# Shaping a nanobody against a cupin barrel protein

Our target is a cupin 2 conserved barrel domain-containing protein from Gammaproteobacteria, or possibly one domain of it. The site spans helices, strands and loops, and is rich in aromatic and acidic side chains.

Target sequence: MSLQNILQTFAVINPNKQVSTEIADSSLYQRLNEDYNSFKGCELVSCYTFDKDWDSWEIHPAGDELVILMSGLVTFVIESGVETRETCLSKPGDYVVVPKGHWHTARLSKSSTVLFITPGEDTQHRSA

Starting nanobody: QVQLVESGGGLVQPGGSLRLSCVASGFSVRFFAMNWFRQAPGKEREFVAGVRALSGTPYYADSVKGRFTVSRDDAKNTVYLQMNSLKPEDTGVYYCKRLLSKQQDALWGQGTQVTVSS

Computed backbone of the complex, before any changes:
Amino acid sequence: MSLQNILQTFAVINPNKQVSTEIADSSLYQRLNEDYNSFKGCELVSCYTFDKDWDSWEIHPAGDELVILMSGLVTFVIESGVETRETCLSKPGDYVVVPKGHWHTARLSKSSTVLFITPGEDTQHRSA
Amino acid sequence: QVQLVESGGGLVQPGGSLRLSCVASGFSVRFFAMNWFRQAPGKEREFVAGVRALSGTPYYADSVKGRFTVSRDDAKNTVYLQMNSLKPEDTGVYYCKRLLSKQQDALWGQGTQVTVSS
């Protein structure tokens, strides 16, 4: 078994609980769509380092997202109906569940590294 | 390398029409949400219209709904903005933007000027 680093190589968990590795490059999302049956029933395990507030919102209609702080200080802003909720992740291991079908974004106080487990099927974006 | 190049701007009278193009290189527009923004002098960039990843389903700011149509041509790797019934308040620089999942650095084009004036 070869060593991987989640910052460079992401993991896909398929509907049969098998894990594939995927290099985090500019063609990643095309490959996820093409190679995993439009990502139906799959989870993406990804990790990013952010230096700035997100300039867009995301929504995951296929399921809940797990968002785990590895380092730094980040606030997730989650819409729920007409209200928004802010959750600050400040200690390594802090996590939040972003519920299925809820728009969310991130505001950063400093450089932060965050681990995501995302039901990526039909994920959409909108500008802030 | 990746880039977005807008074109089709110009001077037009109120009530006129223009069609803007945003040509992408280095990636396929099909796999990203693609937006149009505009910036009037002295103002912040504001959202105009966009297409969703894959489906290409359009969405619009209230101020342009019914007058503007956004579309995507995957074969030409191009996003269009058809602007009808133009008003002086539509004047500004129009920018194309690629939205990125969980990333801070959006890709922007250089912009194309639209001026609506008699």

Every structure and outcome we discuss is computed, and none is measured. Numbering runs sequentially along each chain, with no antibody scheme.

Initially, the nanobody's CDR1 loop lies against the target's helical Q30 and N33, CDR2 meets target Q124, and CDR3 reaches the strands around target E58. We build each mutant from the best design so far, called the reference, and compare the two.

## 1. F31W+L99P+S101G

Binder F31 rests against target Q30 and N33, L99 against target S56, H125 and R126, and S101 against target Y29. With all three replaced, predicted affinity falls sharply. No reliable pose emerges, and we cannot assign the loss to any one replacement.

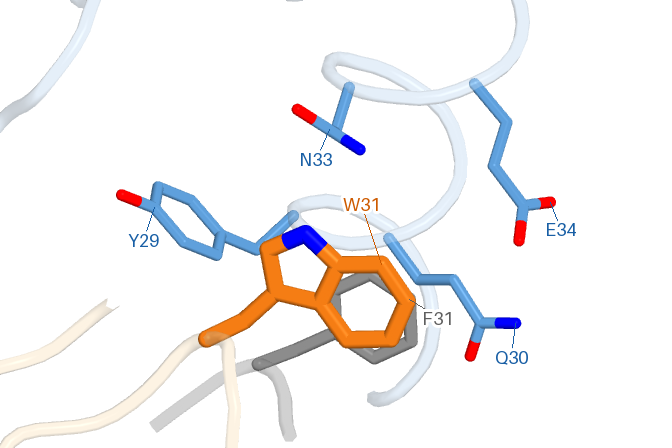
F31W near target Y29, Q30, N33 and E34, with the old side chain gray, the new one orange and the target's residues blue. Here and below, any dashes link polar atoms that lie close in one sampled model; the text follows the consensus of the predictions, so the two can differ.

## 2. L100A+Q103N

In CDR3, L100 grazes target S56 and H125, while Q103 brushes target F50 and D55. Computed binding goes down steeply. The binder's placement becomes uncertain, which such light contacts do little to explain.

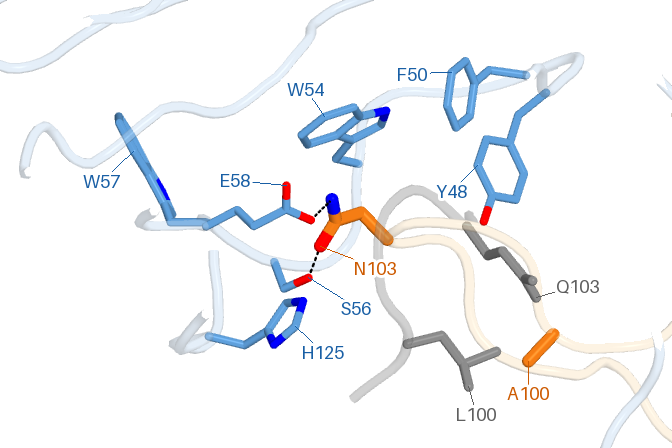
L100A+Q103N near target F50, W54, S56 and H125.

## 3. Q103N

Now take Q103N alone, shortening the amide that brushes target F50 and D55. Predicted affinity rises, and this becomes the reference.

N103 lies against target W54 and hydrogen-bonds to S56 and the backbone of D55 and S56. Elsewhere, binder S28 gains a backbone hydrogen bond to target Q30. The shorter amide probably meets its partners at a better distance. The result also implicates L100A in the previous loss.

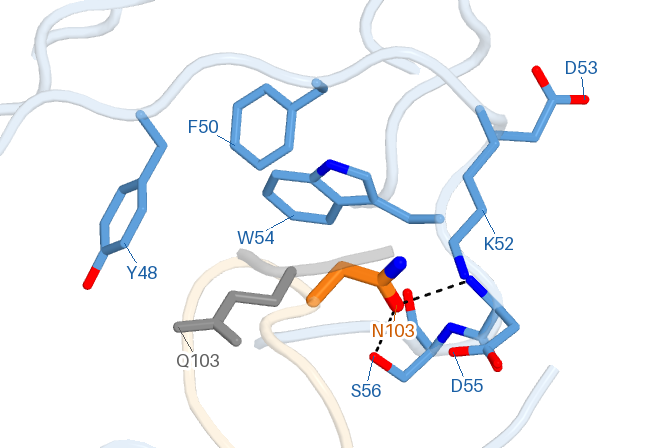
Q103N beside target W54, D55 and S56.

## 4. S101H

S101, in CDR3, touches target Y29 and hydrogen-bonds to target H125. With histidine here, computed binding goes up, so we keep it. The hydrogen bond disappears, but the ring fits against target Y29, T123 and H125, suggesting that broader packing more than compensates.

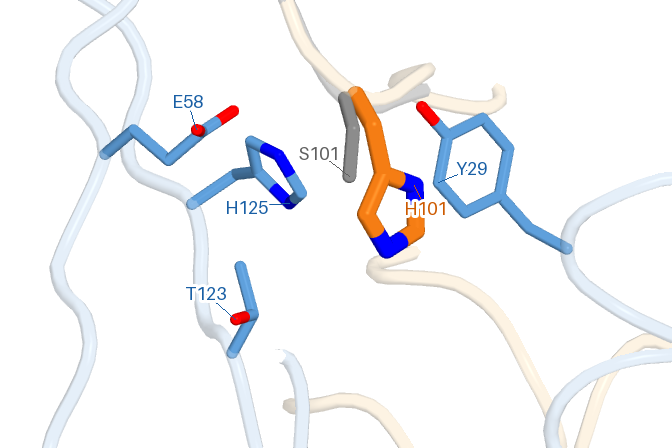
S101H among target Y29, E58, T123 and H125.

## 5. K102V

Next door, binder K102 lies among target Y48, F50, W54 and F116. It forms salt bridges with target E58 and E65, a hydrogen bond to H60 and a backbone hydrogen bond to E58.

Predicted affinity falls a long way, leaving no dependable pose. Lysine presumably suits this pocket because its long chain passes the aromatic rings and delivers a positive charge to the acids. Valine has neither the reach nor the charge.

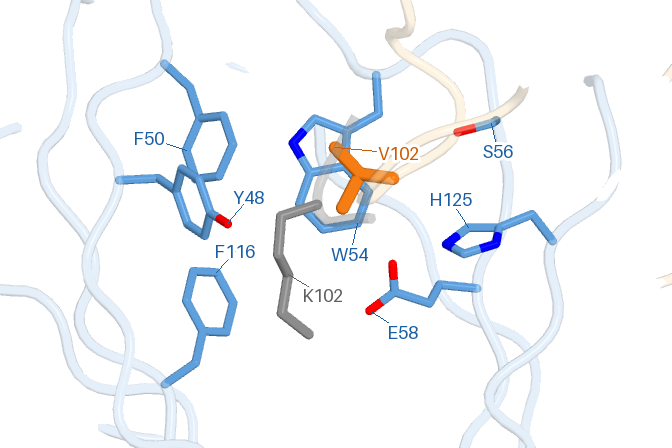
K102V laid onto the earlier design's pose, among target Y48, F50, W54, E58 and F116.

## 6. S28P+Q104Y

S28 in CDR1 makes a backbone hydrogen bond to target Q30, and Q104 in CDR3 leans on target Y48. The pair sends computed binding far down.

P28 only skims Q30, while Y104 still meets Y48. Despite some new contacts elsewhere, binder A53 loses its backbone hydrogen bond to target Q124. Proline's lack of an amide hydrogen may matter, but this mutant cannot separate the replacements.

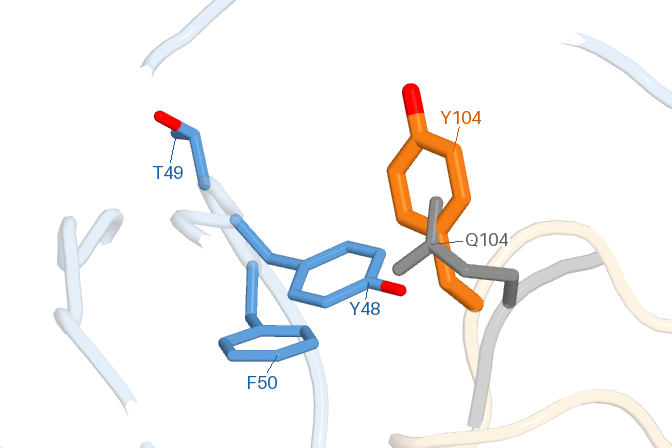
Q104Y beside target Y48, T49 and F50.

## 7. A33M+N103D

A33 in CDR1 just reaches target H125, while binder N103 engages target W54, D55 and S56. Here predicted affinity falls heavily.

M33 contacts target Q124 and H125, and binder A53 again loses its bond to Q124. D103 keeps the hydrogen bonds but puts a negative charge beside target D55. Repulsion, crowding by methionine, or both could be responsible.

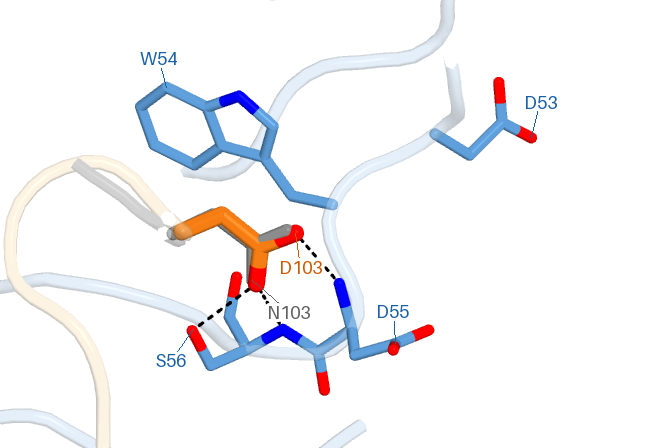
N103D beside target D53, W54, D55 and S56.

## 8. F31Y+R52G

Binder F31 covers target Q30, N33 and E34, and R52 in CDR2 rests on target Q124. Computed binding goes up, and both replacements carry forward.

Y31 retains the helix contacts, while G52 hardly reaches Q124. Binder A33 now settles against target H125, and binder Y59 against target R126. Removing arginine may let these surfaces approach, though the tyrosine could also contribute.

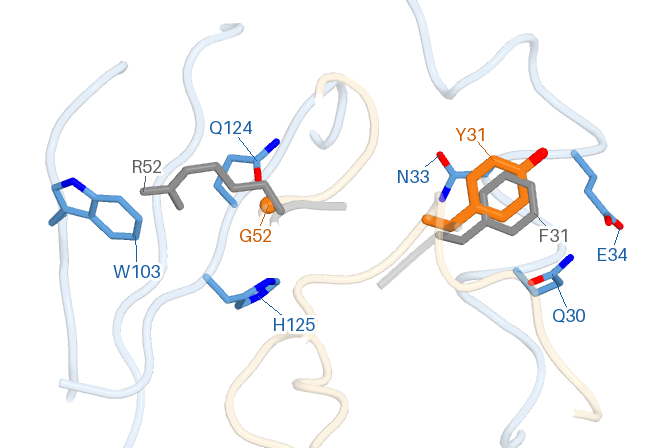
F31Y+R52G with target Q30, N33, E34 and Q124.

## 9. Q104Y

We return to Q104Y by itself, replacing the glutamine against target Y48. Predicted affinity falls sharply, with no trustworthy pose. This replacement is therefore harmful even without S28P, perhaps because a bulky ring fits poorly beside the lysine's pocket.

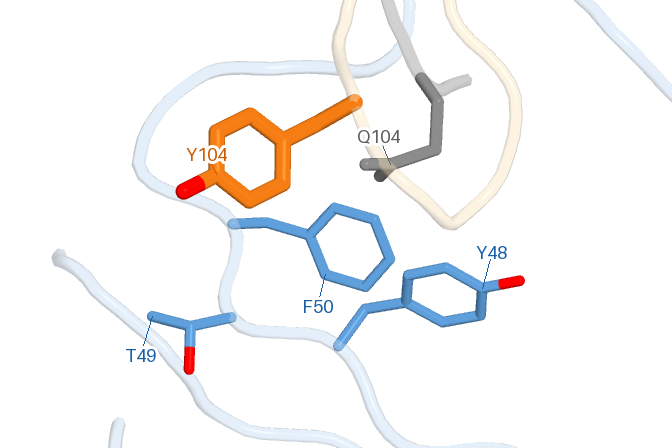
Q104Y near target Y48, T49 and F50.

## 10. F27G+Y31R+Y59G

Binder F27 grazes target Q30, and Y31 covers the target's helix. Y59 in CDR2 contacts target R126 and hydrogen-bonds to the backbone of H125. Computed binding goes down by a wide margin, and the pose is unresolved. Losing these rings may cost both interface packing and loop support.

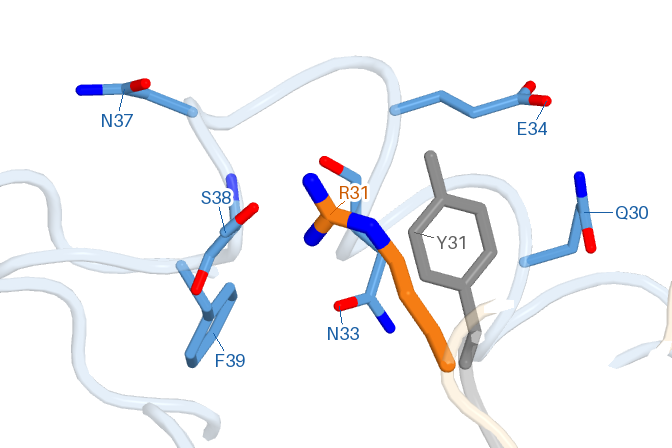
Y31R laid onto the earlier design's pose, near target Q30, N33 and E34.

## 11. F27A+F32Q+G52Y

Binder F27 and G52 lightly touch target Q30 and Q124, respectively, while F32 in CDR1 sits against target Y29. We see a large fall in predicted affinity.

A27 has no lasting contact, Q32 only brushes Y29, and Y52 meets target W103 and Q124. Although other polar contacts appear, binder S28 loses its hydrogen bonds to target Q30. A loosened CDR1 or renewed bulk in CDR2 could explain this.

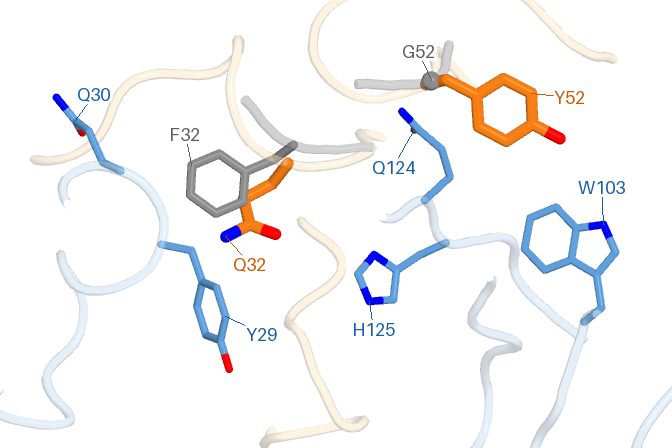
F32Q+G52Y with target Y29, Q30, W103 and Q124.

## 12. L99P

L99, in CDR3, lies along target H125 and R126. With proline, computed binding goes down steeply. The pose shifts: P99 meets target D55 instead, and binder S28 lets go of target Q30. Proline probably bends the loop as well as removing leucine's packing.

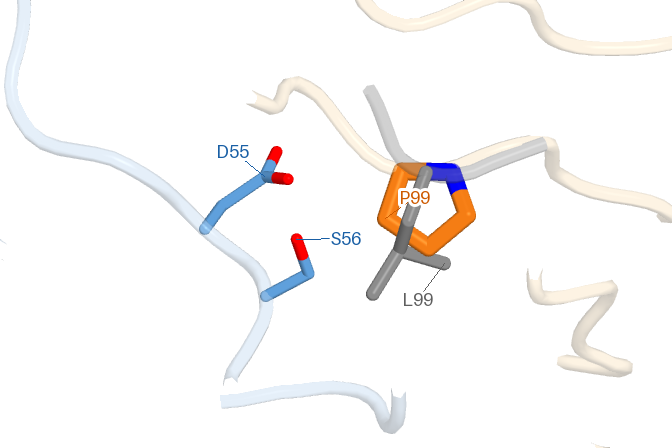
L99P near target D55 and S56, with the old binder laid onto the new pose.

## 13. S28T+L100G+A106V

Binder S28 hydrogen-bonds to target Q30. In CDR3, L100 skims target H125, and A106 has no regular partner. Predicted affinity rises, giving us a new reference.

T28 preserves the bonds to Q30, G100 makes a backbone hydrogen bond to H125, and V106 grazes target D55. Binder K97 regains a salt bridge with D55, though some other contacts lapse. Glycine may permit a backbone shape that alanine at this position does not, but no replacement is isolated here.

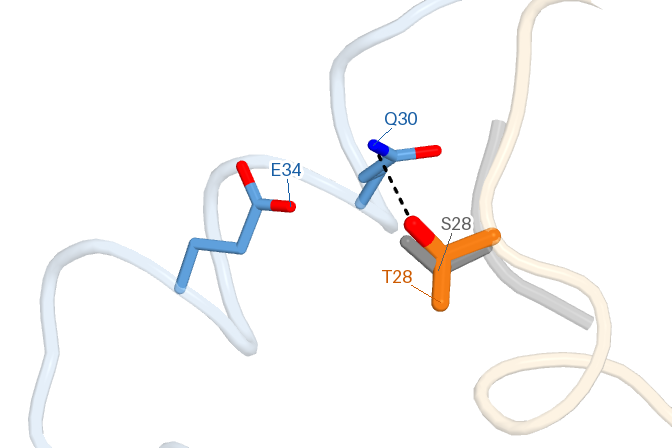
S28T beside target Q30 and E34.

## 14. T28N

Binder T28 hydrogen-bonds to target Q30 through both backbone and side chain. Computed binding is essentially unchanged, so threonine stays. N28 keeps only the backbone bond, suggesting that the side-chain bond adds little.

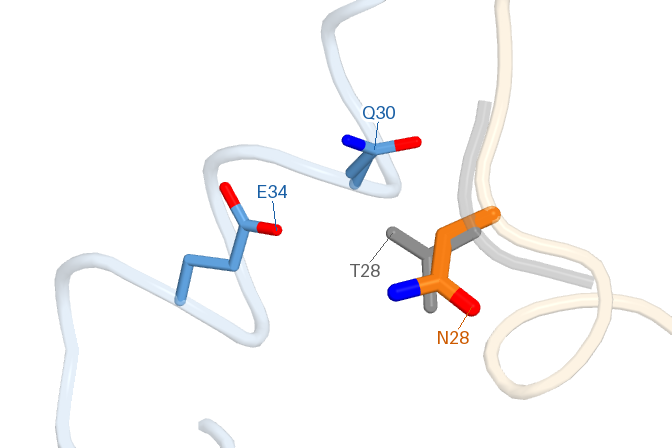
T28N beside target Q30 and E34.

## 15. N103H

Binder N103 rests on target W54 and hydrogen-bonds to the backbone of D55. Predicted affinity falls far below that of the reference.

H103 still contacts W54 and hydrogen-bonds to target S56, but the pose moves and binder T28 loses its bonds to target Q30. The ring seems too large to reproduce asparagine's fit.

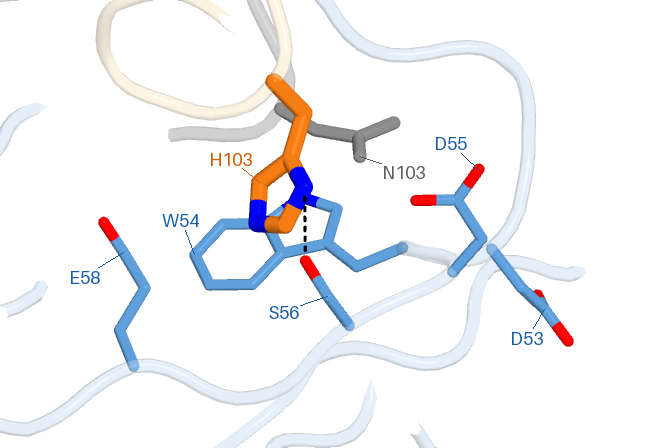
N103H near target W54, D55 and S56.

## 16. A33I+Y59D

Binder A33 sits against target H125, and Y59 against target R126. Computed binding goes down greatly.

I33 still touches H125, while D59 trades the R126 contact for a hydrogen bond to the backbone of target S127. Binder N35 and framework residue F37 both lose S127. Added bulk or the missing ring may unsettle this edge.

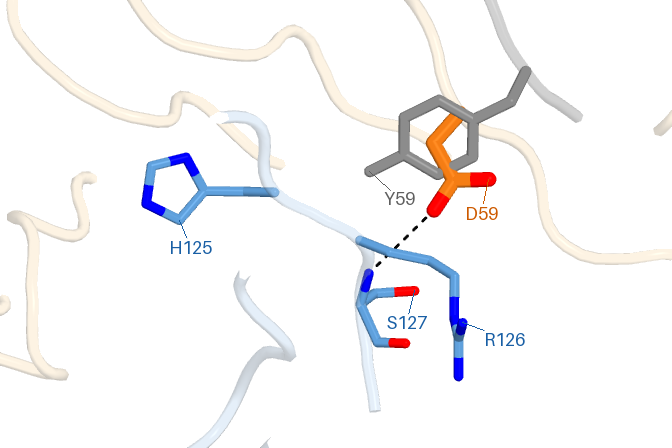
Y59D beside target H125, R126 and S127.

## What this target wants

The best design is mutant 13, carrying S28T+F31Y+R52G+L100G+S101H+Q103N+A106V. Its predicted affinity is far above the starting nanobody's, and its interface is modelled with confidence.

Final sequence: QVQLVESGGGLVQPGGSLRLSCVASGFTVRYFAMNWFRQAPGKEREFVAGVGALSGTPYYADSVKGRFTVSRDDAKNTVYLQMNSLKPEDTGVYYCKRLGHKNQDVLWGQGTQVTVSS

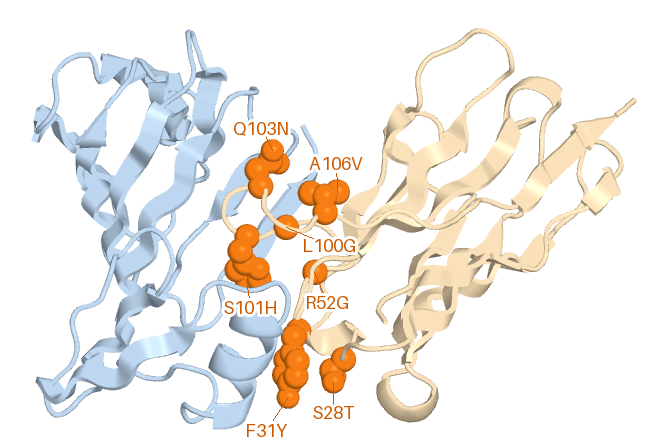
The final complex, with the target pale blue, the binder pale orange and side chains that differ from the start as orange spheres.

The predictions favor an interface centered on CDR3. Binder K102 supplies a long, positive side chain for the aromatic, acidic pocket. N103 offers a short, neutral amide beside target W54 and D55, H101 sets a ring against target Y29 and H125, and L99 adds hydrophobic packing.

Around that center, the favored designs keep aromatic rings at binder positions 31 and 59, small residues at 33 and 52, and a backbone hydrogen bond from 28. The best also has glycine at 100. These preferences are less certain, since they come mostly from combined replacements.

The predictions argue against proline at binder position 99, valine at 102, histidine at 103 and tyrosine at 104. More tentatively, they also disfavor alanine at 100 and a negative charge facing target D55.